A tyrosine, its aromatic ring set on a β-strand, was the most distinctive residue of the site on the target, small ribosomal subunit protein uS9. The binder was a nanobody.

Target sequence: MMDKAIFNGLGRRKTSVARVYIVSGNGKLTINDKIFASAEEYFKDRVRARHAFEPLVVTNNDGKLDVFVRVEGGGLSGQAGAVRLALARALIKMDTSFKPVLKSHGMLSRDPRMVERKKYGLRKARRAPQYSKR

Starting binder: QVQLVESGGGLVQAGGSLRLSCAASGFDFRQNVMAWYRQAPGKQRELVAAILFKTLIDYADFVKGRFTISRGNAKNTVYLQMNSLSVEDTAVYYCATSNVTSLRSEPKYWGQGTQVTVSS

Modelled complex:
């Protein structure tokens, strides 16, 4: 087998964390070291499975890549969101031309609570003491 | 610290089999490619096989289905099952690990190697 570049991305949603690895291939899907015939087999729900793997569809990569997922924490809906973000980030590393379509579909945003906490946590530590609210 | 310890090398008659083992410690192997390389006298080190997770595997062309790389249930042990050995397989075999950028990425850490000698 010829040497193939491996691209990966990290995604979080609620308490779920996923890392997704992609290589050129024919649509093989591995989640946590187990081969799955479809994402629905793992996610137990067609909508959840479609949500997780939508980045492949919008970039015209469905069926062209082998996908390897390490996912843990939370429930299946959180995991689907984590995988979606991780996959989108891996695709951009593979080809930066995918960034506009992924961004326009909102696939590059983390959980708003996680982003807000990280962004404002440091600001709160540096901001003046609280003012009286009206 | 990273440690890679190979075992299982030795003398074997042509057509025979050996199983090499590599015990890894000091790093999170789930984020690393594990590989076997070999170096015959007077030649450069060459990739034999590489594995990421349990299912992303690459073999050098000269393996031709004779060798199998796998990862043991102990999680930090990588194996190379070598069948149908020939004199051309005589070499020092090294376990190695690298960052995930491809299965053939230049290794960052190496074991000390184990000698495999195939007699005709």
């Amino acid at each position: 087998m010829m040497d193939k570049a491996i691209f990966n991305g990290l995604g979080r949603r609620k308490t779920s964390v996923a890392r997704v690895y992609i290589v050129s291939g024919n649509g093989k899907l591995t989640i946590n070291d187990k081969i799955f015939a479809s994402a629905e087999e793992y996610f137990k729900d067609r909508v959840r499975a479609r949500h997780a793997f939508e980045p492949l569809v919008v970039t015209n990569n469905d069926g062209k890549l082998d996908v390897f997922v390490r996912v843990e924490g939370g429930g299946l809906s959180g995991q689907a969101g984590a995988v979606r973000l991780a996959l989108a980030r891996a695709l951009i590393k593979m080809d930066t031309s995918f960034k506009p379509v992924l961004k326009s579909h909102g696939m590059l945003s983390r959980d708003p609570r996680m982003v807000e906490r990280k962004k404002y946590g440091l600001r709160k530590a540096r901001r003046a003491p609280q003012y009286s609210k009206r | 610290q990273v440690q890679l310890v190979e075992s299982g090398g030795g003398l074997v008659q042509a057509g025979g089999s050996l199983r090499l083992s590599c015990a890894a410690s000091g790093f999170d192997f789930r984020q690393n490619v594990m590989a076997w390389y070999r170096q015959a006298p007077g030649k450069q080190r060459e990739l034999v096989a590489a594995i990421l997770f349990k299912t992303l595997i690459d073999y050098a062309d000269f393996v031709k289905g004779r060798f199998t790389i796998s990862r043991g249930n102990a999680k930090n042990t990588v194996y190379l099952q070598m069948n149908s050995l020939s004199v051309e397989d005589t070499a020092v075999y090294y376990c190695a690990t690298s960052n995930v950028t491809s299965l053939r990425s230049e290794p960052k850490y190496w074991g000390q190697g184990t000698q495999v000698t195939v007699s005709s």

All structures and outcomes here were predicted by computer, and none was tested experimentally. Each mutant was built on and compared with the incumbent, the best design so far. Numbering ran sequentially along each chain, following no antibody scheme.

## Mutant 1: positions 53 and 55

With asparagine in place of both Phe53 and Thr55 in CDR2, the binder was predicted to bind worse than the start. Neither design had a reliable pose, so contacts could not explain the difference.

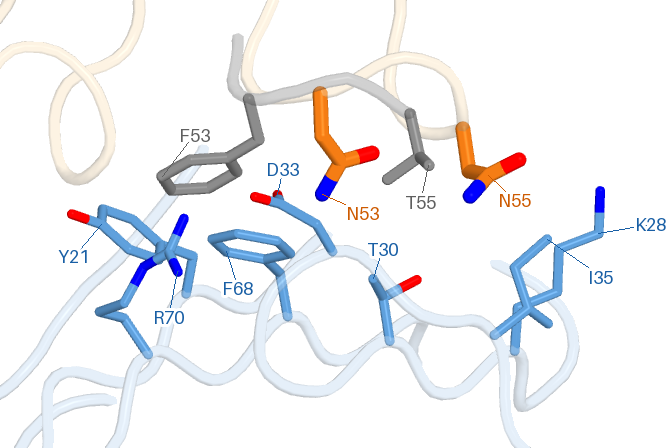
Asparagine in place of Phe53 and Thr55, old side chains gray and new orange, with target residues including Tyr21, Thr30 and Phe68 in blue. Dashes in these pictures mark polar contacts in a single prediction; the text counts only contacts that most of the models share.

## Mutant 2: positions 33 and 101

The mutant with leucine in place of Val33 (CDR1) and aspartate in place of Thr101 (CDR3) performed worse than the incumbent in the model. With this added bulk and negative charge, the pose remained uncertain.

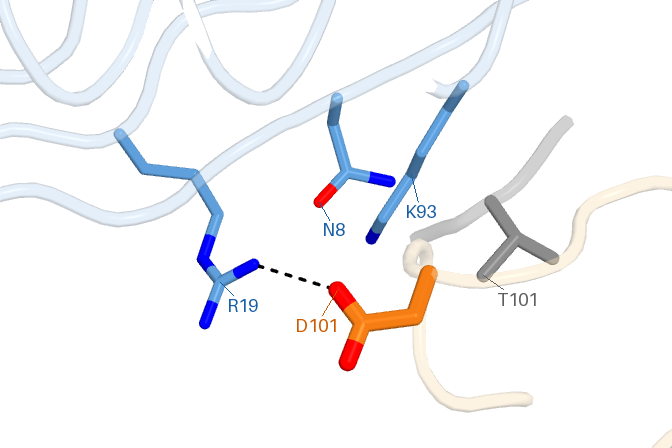
Aspartate in place of Thr101, with target Asn8, Arg19 and Lys93, the old binder laid onto the new pose.

## Mutant 3: positions 31 and 101

Tyrosine in place of Gln31 (CDR1) and proline in place of Thr101 were together expected to lower affinity. Proline removed a backbone hydrogen-bond donor, but no dependable pose showed whether that mattered.

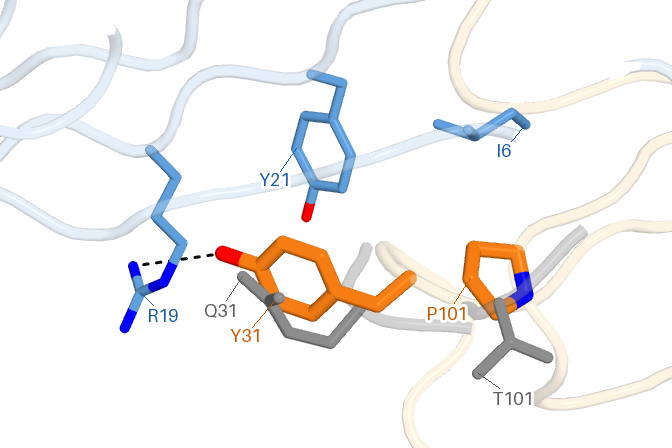
Tyrosine in place of Gln31 and proline in place of Thr101, with target Ile6, Arg19 and Tyr21.

## Mutant 4: positions 53 and 104

With tyrosine in place of Phe53 and asparagine in place of Arg104 (CDR3), modelled binding weakened. The binder gained a hydroxyl and lost a positive charge, but its placement stayed unresolved.

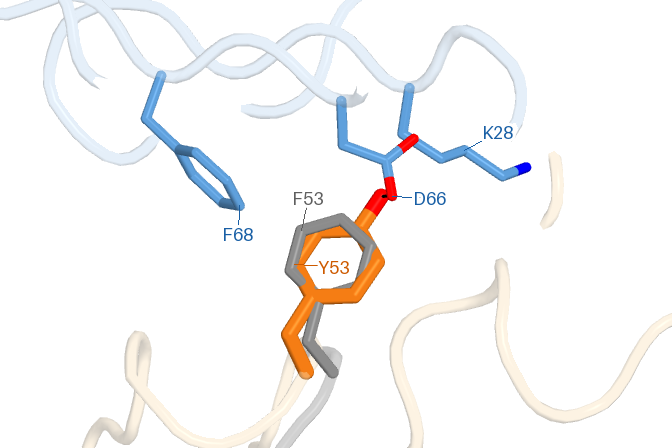
Tyrosine in place of Phe53, with target Lys28, Asp66 and Phe68, the old binder laid onto the new pose.

## Mutant 5: positions 102 and 103

The CDR3 mutant with aspartate in place of Ser102 and isoleucine in place of Leu103 was computed to perform worse. Again there were no trustworthy contacts to interpret, and the start remained the incumbent.

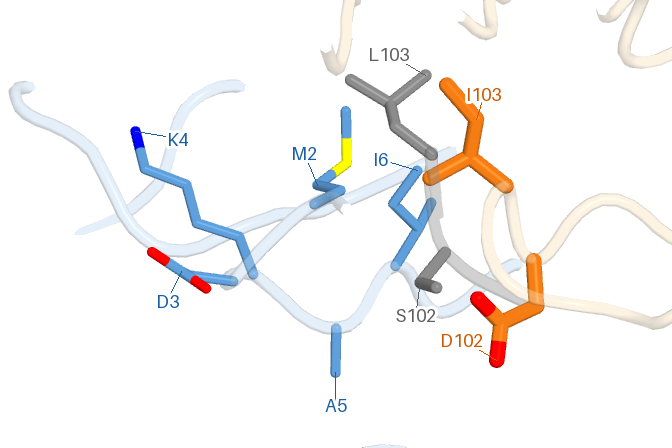
Aspartate in place of Ser102 and isoleucine in place of Leu103, with target Met2 through Ile6.

## Mutant 6: position 53

Methionine in place of Phe53 was expected to raise affinity greatly. The binder now took a well-defined pose, its Met53 resting against target Tyr21 and Phe68. A flexible thioether chain probably fitted these aromatic strand residues better than a rigid ring could. The edit was carried forward.

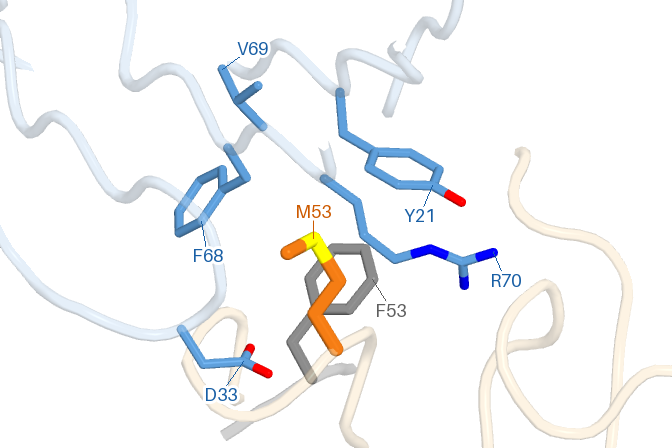
Methionine in place of Phe53, with target Tyr21, Phe68 and Arg70.

## Mutant 7: positions 30 and 53

With glutamate in place of Arg30 (CDR1) and phenylalanine in place of Met53, the binder was predicted to bind far worse. Its Arg30 had lain against the like-charged target Arg70, whereas Glu30 formed a salt bridge there. Phe53 still touched target Tyr21 but traded Phe68 for Arg70, and binder Asp61 reached target Met1. The ring's fit may have outweighed the improved charge pairing, and the mutant was dropped.

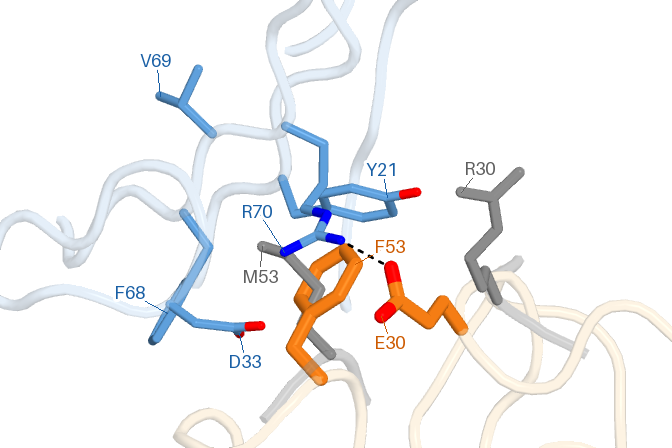
Glutamate in place of Arg30 and phenylalanine in place of Met53, with target Tyr21, Phe68 and Arg70.

## Mutant 8: position 56

The mutant with glycine in place of Leu56 (CDR2) performed far worse than the incumbent in the model. Leucine had covered target Ile6 and Phe68; with glycine, no reliable pose remained. That hydrophobic patch apparently needed a side chain over it.

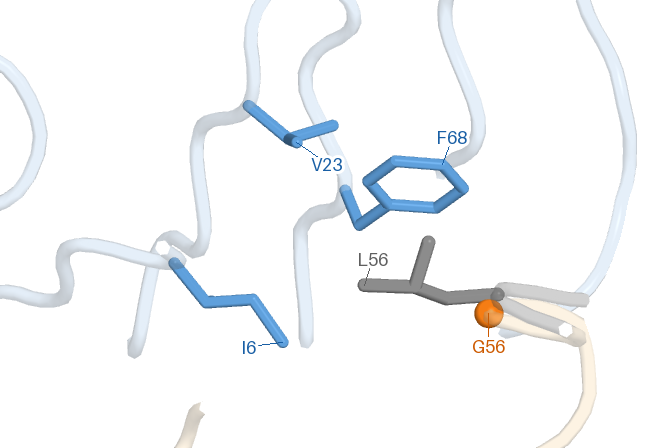
Glycine in place of Leu56, laid onto the earlier pose, with target Ile6, Val23 and Phe68.

## Mutant 9: positions 30 and 100

Glutamate in place of Arg30 and proline in place of Val100 (CDR3) were together expected to raise affinity. Glu30 again replaced a like-charge approach to target Arg70 with a salt bridge. Proline lay against target Tyr21 as valine had, perhaps stiffening its loop, and binder Gln31 gained contact with target Arg19. Both edits were kept, though neither could be credited alone.

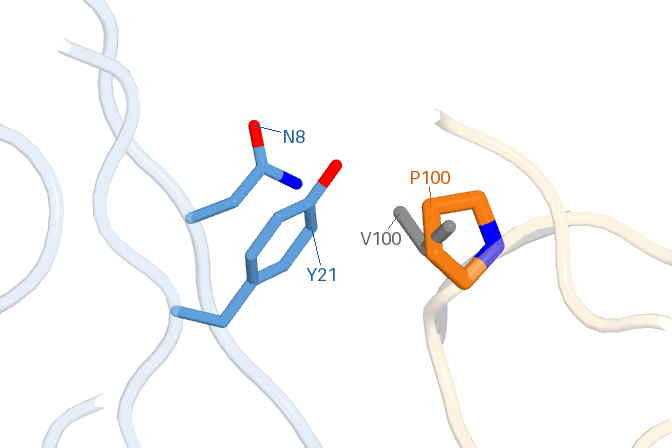
Proline in place of Val100, with target Asn8 and Tyr21.

## Mutant 10: position 53

With phenylalanine in place of Met53 as the sole edit, predicted binding fell sharply. Methionine had spanned target Tyr21, Phe68 and Arg70; the ring missed Arg70. Binder Gln31 exchanged packing against target Arg19 for a hydrogen bond to Tyr21, and binder Thr55 left target Thr30. The ring seemed to unsettle the surrounding interface, so Met53 stayed.

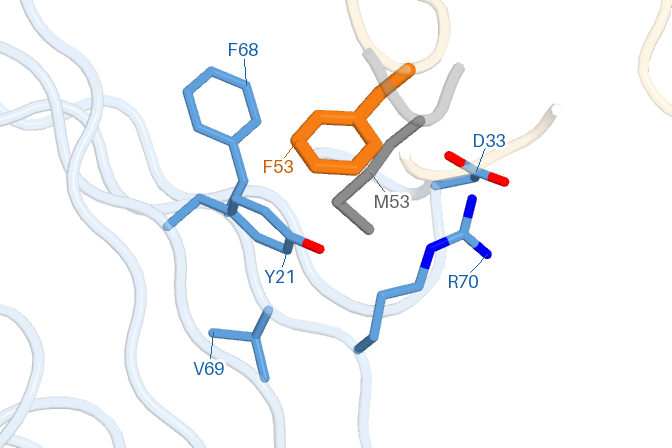
Phenylalanine in place of Met53, with target Tyr21, Phe68 and Arg70.

## Mutant 11: position 52

The mutant with methionine in place of Leu52 (CDR2) was computed to perform worse than the incumbent. Leucine had bridged target Ile6 and Tyr21, while methionine reached only Tyr21. Binder Met53 and Pro100 lost target Arg70 and Tyr21 respectively, although binder Thr55 gained a hydrogen bond to target Thr30. Leucine's branched shape probably suited this spot better.

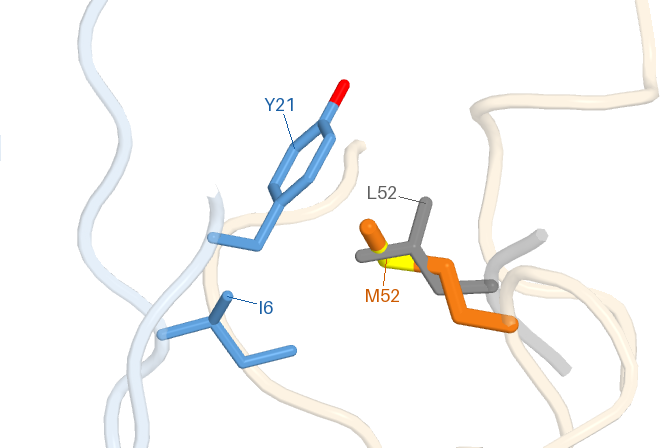
Methionine in place of Leu52, with target Ile6 and Tyr21.

## Mutant 12: position 56

Phenylalanine in place of Leu56 was expected to lower affinity. The ring retained target Ile6 and Phe68 and added Val23, while binder Thr55 met target Asp33. However, binder Leu52 lost target Ile6, suggesting that the extra bulk came at a neighbour's expense.

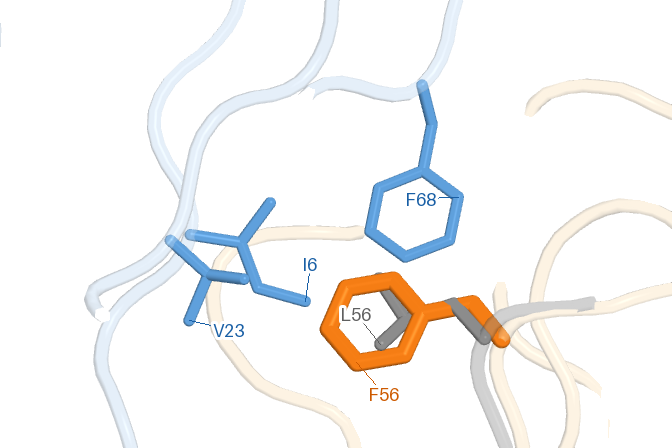
Phenylalanine in place of Leu56, with target Ile6, Val23 and Phe68.

## Mutant 13: positions 28 and 100

With threonine in place of Asp28 (CDR1) and valine in place of Pro100, the binder was predicted to bind worse. Neither residue at 28 touched the target steadily, and both at 100 met target Tyr21, so direct contacts explained little. Binder Gln31 lost a hydrogen bond to target Arg19, possibly through altered loop shape.

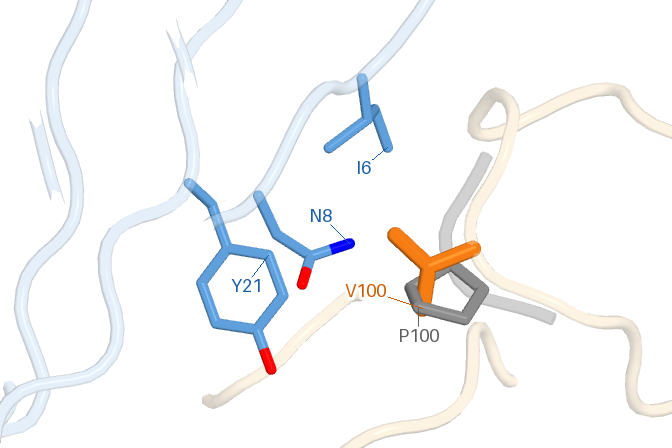
Valine in place of Pro100, with target Ile6, Asn8 and Tyr21.

## Mutant 14: positions 56 and 58

The CDR2 mutant with methionine in place of Leu56 and glycine in place of Asp58 performed better than the incumbent in the model. Met56 preserved contact with target Ile6 and Phe68 and extended to Met1. Asp58 had made no lasting contact, whereas Gly58 grazed target Met2.

The binder's framework Leu47 also settled against target Met2, whose backbone gained a hydrogen bond with binder Ser102, and binder Thr55 met target Asp33. Together the edits may have accommodated the target's N-terminus better, and both were kept.

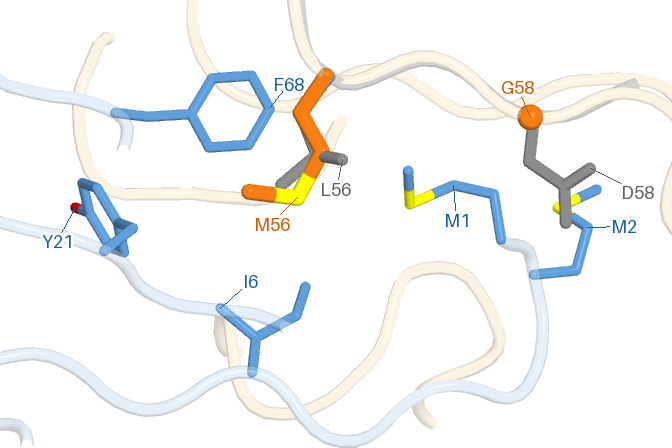
Methionine in place of Leu56 and glycine in place of Asp58, with target Met1, Met2, Ile6 and Phe68.

## Mutant 15: positions 52 and 104

Aspartate in place of Leu52 and tyrosine in place of Arg104 were expected to lower affinity greatly. Leu52 had touched target Ile6 and Tyr21. Arg104 had held target Met2 through packing and a backbone hydrogen bond, and target Asp3 through a salt bridge. The mutant had no dependable pose, perhaps from placing charge on a hydrophobic surface, losing the salt bridge, or both.

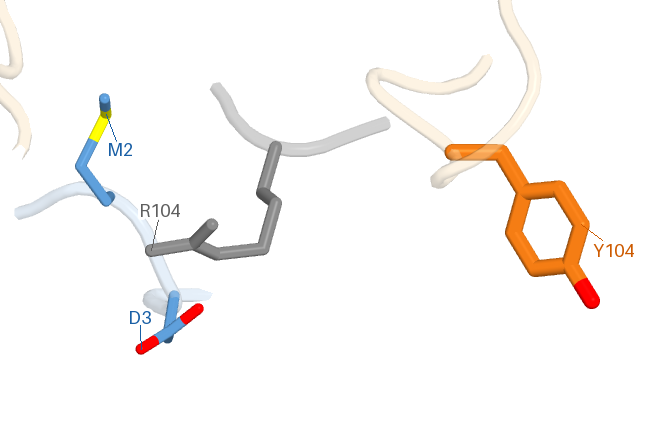
Tyrosine in place of Arg104, laid onto the earlier pose, with target Met2 and Asp3.

Mutant 14 was the best overall, predicted to bind far better than the start through a confidently modelled interface. It carried Glu30, Met53, Met56, Gly58 and Pro100.

Final binder: QVQLVESGGGLVQAGGSLRLSCAASGFDFEQNVMAWYRQAPGKQRELVAAILMKTMIGYADFVKGRFTISRGNAKNTVYLQMNSLSVEDTAVYYCATSNPTSLRSEPKYWGQGTQVTVSS

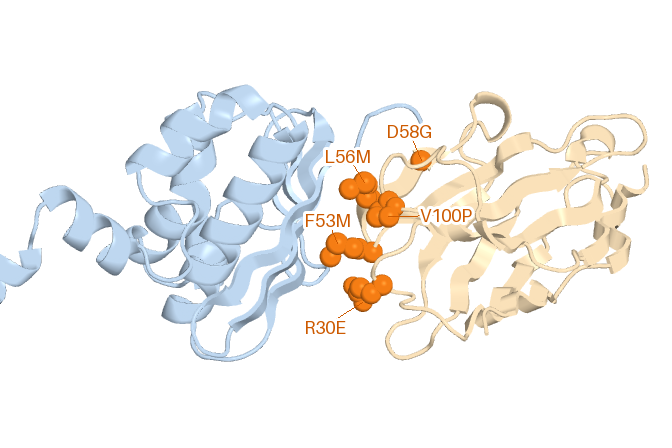
The whole final complex, target pale blue and binder pale orange, with side chains differing from the start as orange spheres.

The predictions favored a nonaromatic hydrophobic cluster over target Ile6, Tyr21 and Phe68: branched leucine at binder position 52, flexible methionine at 53 and, as parts of paired edits, methionine at 56 and proline at 100. Around it they favored complementary polar partners, with binder Glu30 facing target Arg70, binder Gln31 hydrogen-bonding to target Arg19, and binder Arg104 pairing with target Asp3. CDR3 held the target's N-terminal stretch through Leu103 packing and hydrogen bonds from Thr101, Ser102 and Arg104 to its backbone.

The predictions disfavored phenylalanine at binder positions 53 and 56, glycine at 56 and methionine at 52. Less certainly, because those edits came in pairs, they argued against positive charge facing target Arg70, an acid at 52 and giving up Arg104.